Nanobody design against a Streptomyces nuclear transport factor 2 family protein

The target was a nuclear transport factor 2 family protein from Streptomyces, or possibly one domain of it: MARIPIPPFRSHGRGRSPCDSPVTVGPLLRPGATAHLNPETLADHAAIKDVTAAYGHYYDSGDFDGLRELFTEDVRYEFVPETPPFPGRVEGRENVMRALVEQWRHNRHTLGAHQRHVTTNIVVLRQRDSTAETRSLLTATLAYEDGRHEVRRTGGYADILRKEDGCWRFARRQLRFAGLLTPGVPLTLE

The starting binder was this nanobody, numbered sequentially along its chain: EVQLVESGGGLVQAGGSLRLSCAASGSLFNVWVMGWYRQAPGKQRVVVASIFVDGFALYSNSVKGRFTISRDNAKNTVYLQMNSLKPEDTAVYYCWLLGYGGRQYWGQGTQVTVSS

All structures and binding outcomes here were predicted by computation, not measured.

Step 1 made L58T and Y59W in CDR2, giving a far weaker binder than the reference (the starting design) by the model's reckoning. L58 had rested against the target's F86 and P87, while Y59 only grazed P87. The variant could not be placed reliably. Smaller, more polar threonine may have covered that hydrophobic patch poorly, though the mutations were not separated.

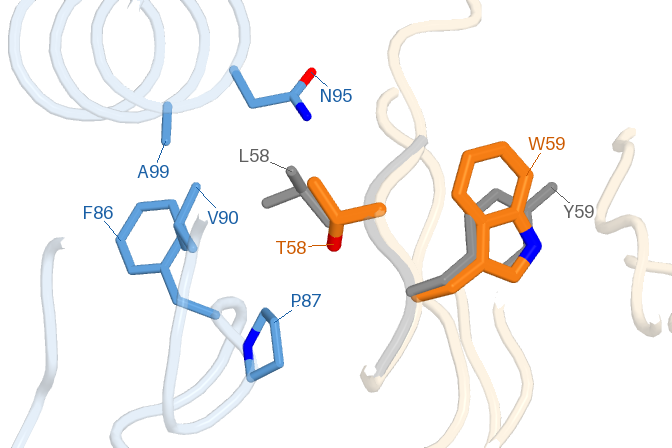
L58T and Y59W overlaid on the earlier pose near target F86 and P87, with old side chains gray, new ones orange and target residues blue. Here and below, any dashes link polar atoms that lie close in one sampled model; only those that persist from model to model count as bonds in the text.

Following L98I and Q104L in CDR3, step 2 was predicted to bind far better and became the reference. Residue 98 shifted from the target's P85 to P84, and the binder's framework V47 gained contacts with P84 and F86. Residue 104 made no steady contact before or after. The pair may have seated this proline-rich target loop more snugly, but neither mutation could be credited alone.

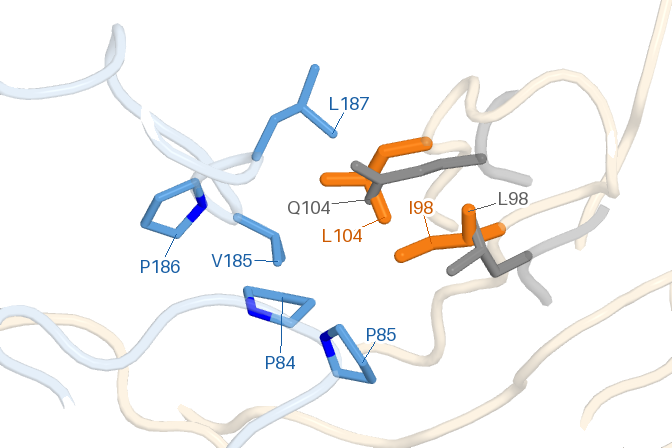
L98I and Q104L near target P84 and P85.

Step 3 combined Y100F and G102A in CDR3, with an unfavorable predicted effect, and was dropped. Y100 had leaned on the target's T110, which phenylalanine hardly reached. A102 pressed against the target's L111, where glycine had only brushed H106 and L111. Losing either the tyrosine hydroxyl or glycine's flexibility could have been responsible.

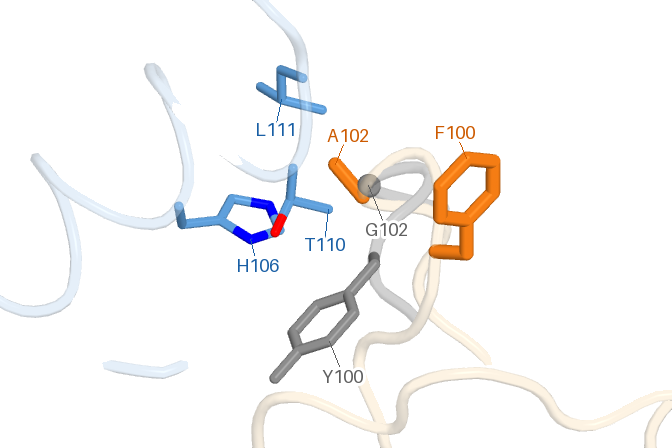
Y100F and G102A beside target H106, T110 and L111.

G102R, in step 4, was likely a setback and was not kept. Unlike glycine, arginine lay against the target's Q103, H106, L111 and R152 and hydrogen-bonded to N107. However, it brought positive charge near the target's R152 and R153, and the binder's W32 lost a hydrogen bond to target E102. Repulsion may have contributed, though the alanine variant had also fared worse, hinting that this position suited glycine.

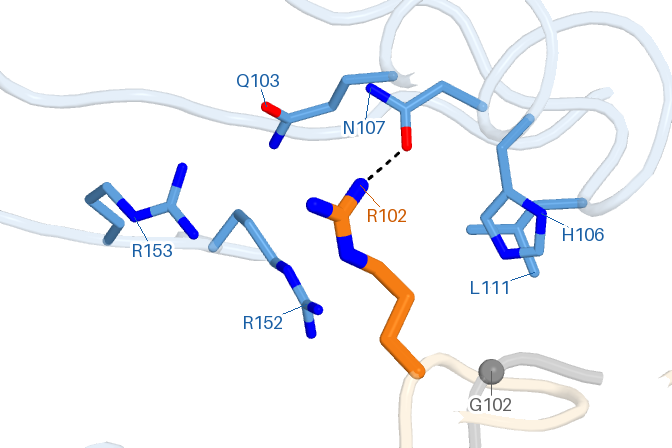
G102R among target Q103, H106, N107, L111, R152 and R153.

In step 5, the computed effect of S50R and L58F was strongly negative, so the reference stood. S50 in CDR2 had hydrogen-bonded to the backbone of the target's P85, and L58 had covered F86, P87 and V90. No dependable pose emerged. Either larger side chain could have crowded the target loop.

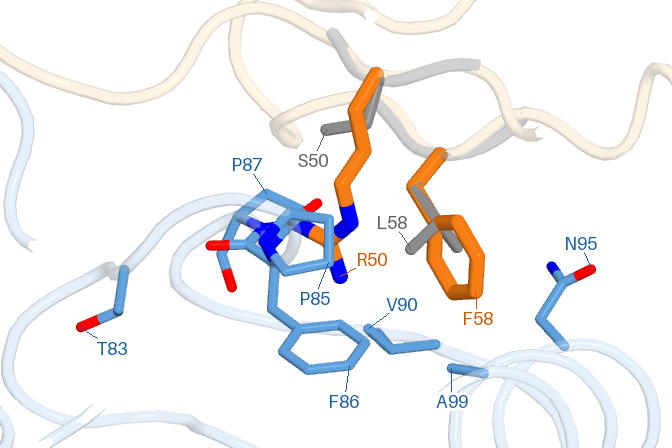
S50R and L58F overlaid on the earlier pose near target P85, F86, P87 and V90.

The D54T variant of step 6 was, in the model's estimate, a stronger binder and became the reference. D54 in CDR2 had formed a salt bridge with the target's R98 but also sat near the like-charged E102. Threonine gave up the bridge and hydrogen-bonded to E102. Relieving the repulsion and adding that bond apparently outweighed the lost ion pair.

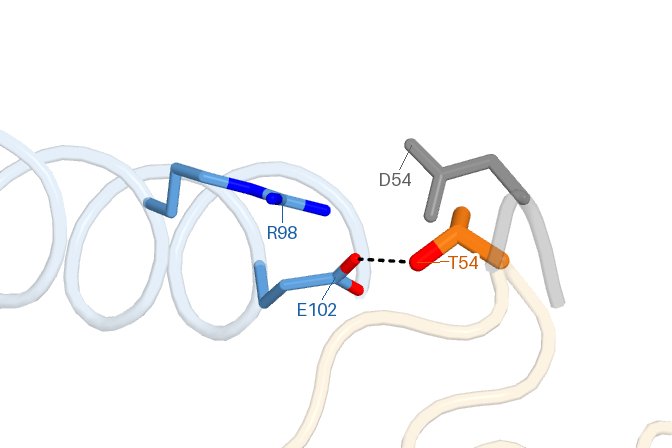
D54T with target R98 and E102.

With N30S and F56W in step 7, the target was expected to be bound far worse, and both were discarded. In CDR1, residue 30 lost a faint contact with the target's T110. In CDR2, F56 had lain on the target helix at N95, R98 and A99, whereas tryptophan met R98, A99 and E102. The binder's V47 gained contact with target E82. The bigger ring perhaps fitted the helix less well, although it was not tested alone.

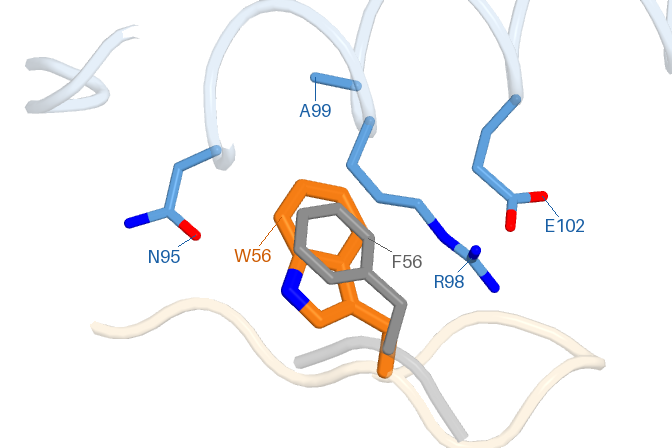
F56W against target N95, R98, A99 and E102.

Step 8 paired T54N with F56E, which the prediction rated highly unfavorable, leaving the reference unchanged. T54 had bonded to the target's E102 and F56 had covered N95, R98 and A99, but the variant found no convincing placement. Glutamate removed an aromatic surface and put negative charge back near E102, either of which could have hurt. Asparagine's share was unknown.

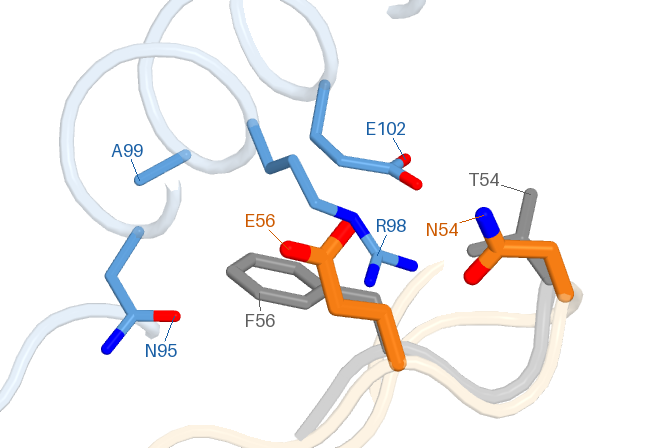
T54N and F56E overlaid on the earlier pose near target N95, R98, A99 and E102.

S50Y, in step 9, was likely a major setback and was rejected. Serine had bonded to the backbone of the target's P85, and with tyrosine the binding position became uncertain. Together with the arginine variant, this suggested there was room only for a small side chain.

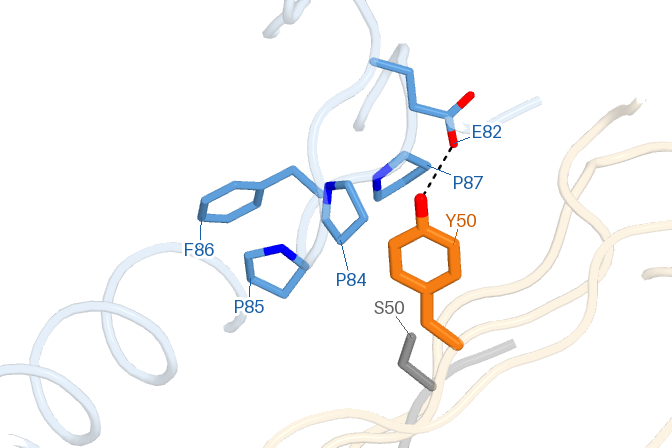
S50Y beside target P84, P85, F86 and P87.

The modelled effect of F52R in step 10 was sharply negative, and it was not retained. F52 in CDR2 had spanned the target's loop and helix, touching P85 and E102. Arginine might in principle have paired with E102, but no reliable complex was obtained. The flat, nonpolar ring was probably the better partner for proline.

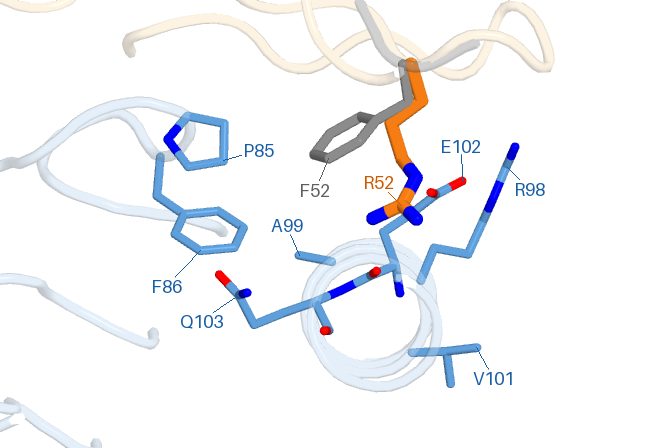
F52R overlaid on the earlier pose near target P85, F86 and E102.

Step 11 introduced G99S and Y100R in CDR3, yielding a stronger binder by the model's reckoning and a new reference. Residue 99 only skimmed the target's H106 either way. Y100 had no steady contact by then, whereas R100 lay against T110 and made a backbone hydrogen bond to H106. The binder's W32 lost contact with target E102. The renewed hold on the helix plausibly explained the gain, though serine might have helped shape the loop.

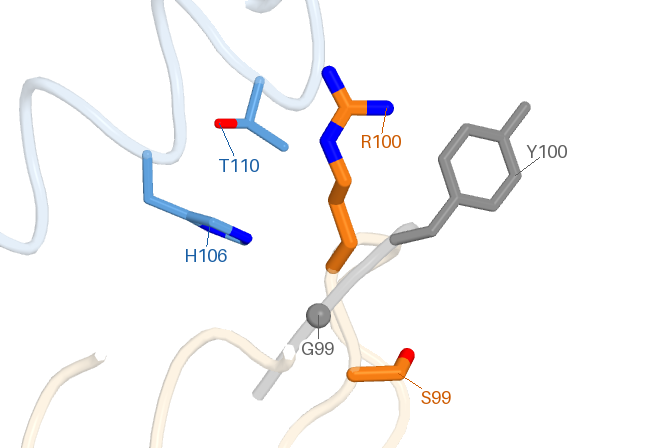
G99S and Y100R beside target H106 and T110.

After L58E in step 12, predicted binding was far worse, and leucine stayed. Its contacts with the target's F86, P87 and V90 gave way to an unresolved pose. Burying a charge there would be costly. The threonine and phenylalanine variants had also fared badly, consistent with a need for leucine's shape as well as its hydrophobicity.

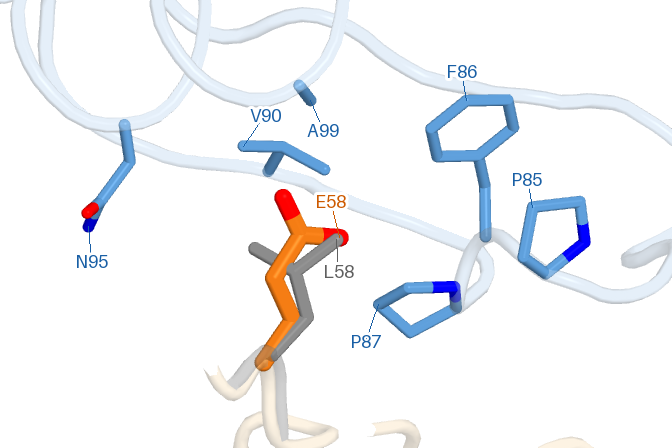
L58E overlaid on the earlier pose near target F86, P87 and V90.

Step 13, W32Q with F56I, had a very unfavorable computed effect and was set aside. W32 in CDR1 had rested on the target's Q103 and H106, and F56 on R98 and A99. The variant had no trustworthy pose. Removing two rings probably left too little surface against the helix, but their separate costs were unknown.

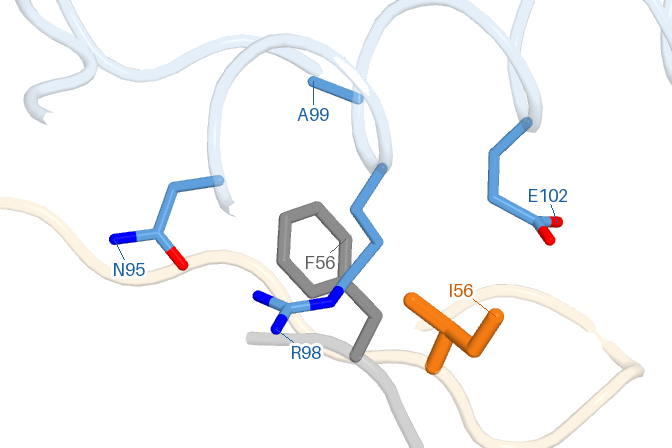
F56I near target N95, R98, A99 and E102.

F29S with N30G, in step 14, was likely a wash, so the reference was kept. Neither CDR1 position touched the target steadily before or after, which presumably left little to gain or lose.

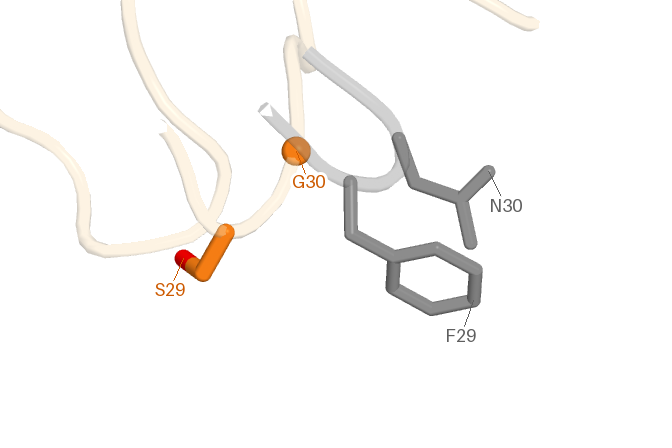
F29S and N30G with the old binder overlaid on the new pose and no target residue close enough to draw.

In step 15, the predicted effect of F29S alone was about neutral, and it was not adopted. Residue 29 again stayed clear of the target, suggesting that this ring contributed little to the interface.

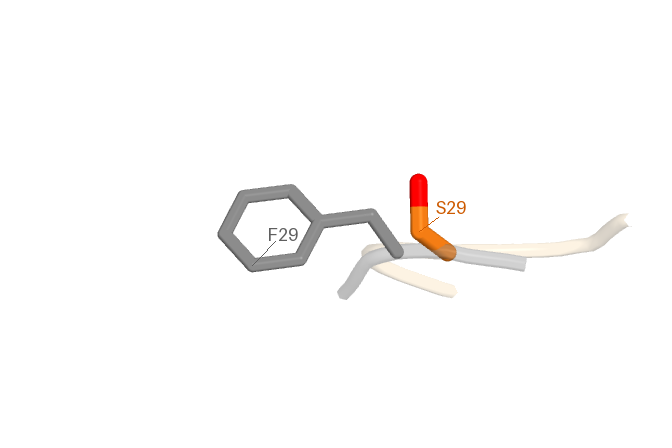
F29S, with no target residue close enough to draw.

The best design was that of step 11, carrying D54T, L98I, G99S, Y100R and Q104L. It was predicted to bind far better than the start, with a confidently modelled interface in which L104 also touched the target's P84.

Its sequence was: EVQLVESGGGLVQAGGSLRLSCAASGSLFNVWVMGWYRQAPGKQRVVVASIFVTGFALYSNSVKGRFTISRDNAKNTVYLQMNSLKPEDTAVYYCWLISRGGRLYWGQGTQVTVSS

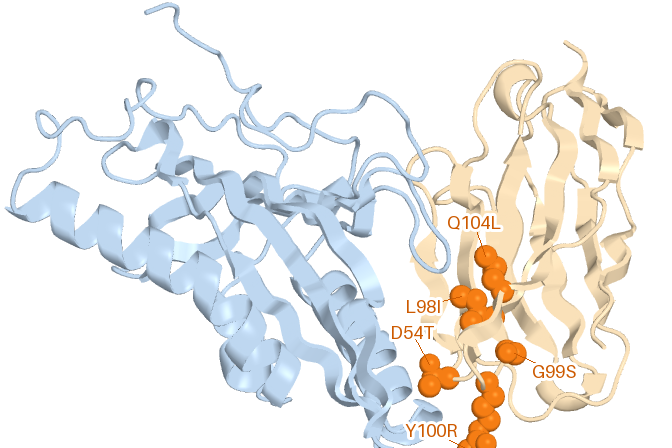
The final complex, with the target pale blue, the binder pale orange and side chains differing from the start as orange spheres.

Overall, the predictions favored close, largely hydrophobic cover of the target's P84 to P87 loop, supplied by binder V33, Y37, V47, F52, L58, W96, I98 and L104. Small, polar S50 bonded to that loop's backbone, while the binder's V47 backbone and N61 bonded to target E82 and E91. Along the target helix, the preferred design kept aromatic W32 and F56, a neutral hydrogen-bonding T54 facing E102, and R100 at H106 and T110, though the evidence for 32, 56 and 100 came from paired mutations. On the binder, the predictions argued against bulk at 50, charge in place of F52 or L58, negative charge at 54, and replacing G102, particularly with arginine near the target's R152 and R153.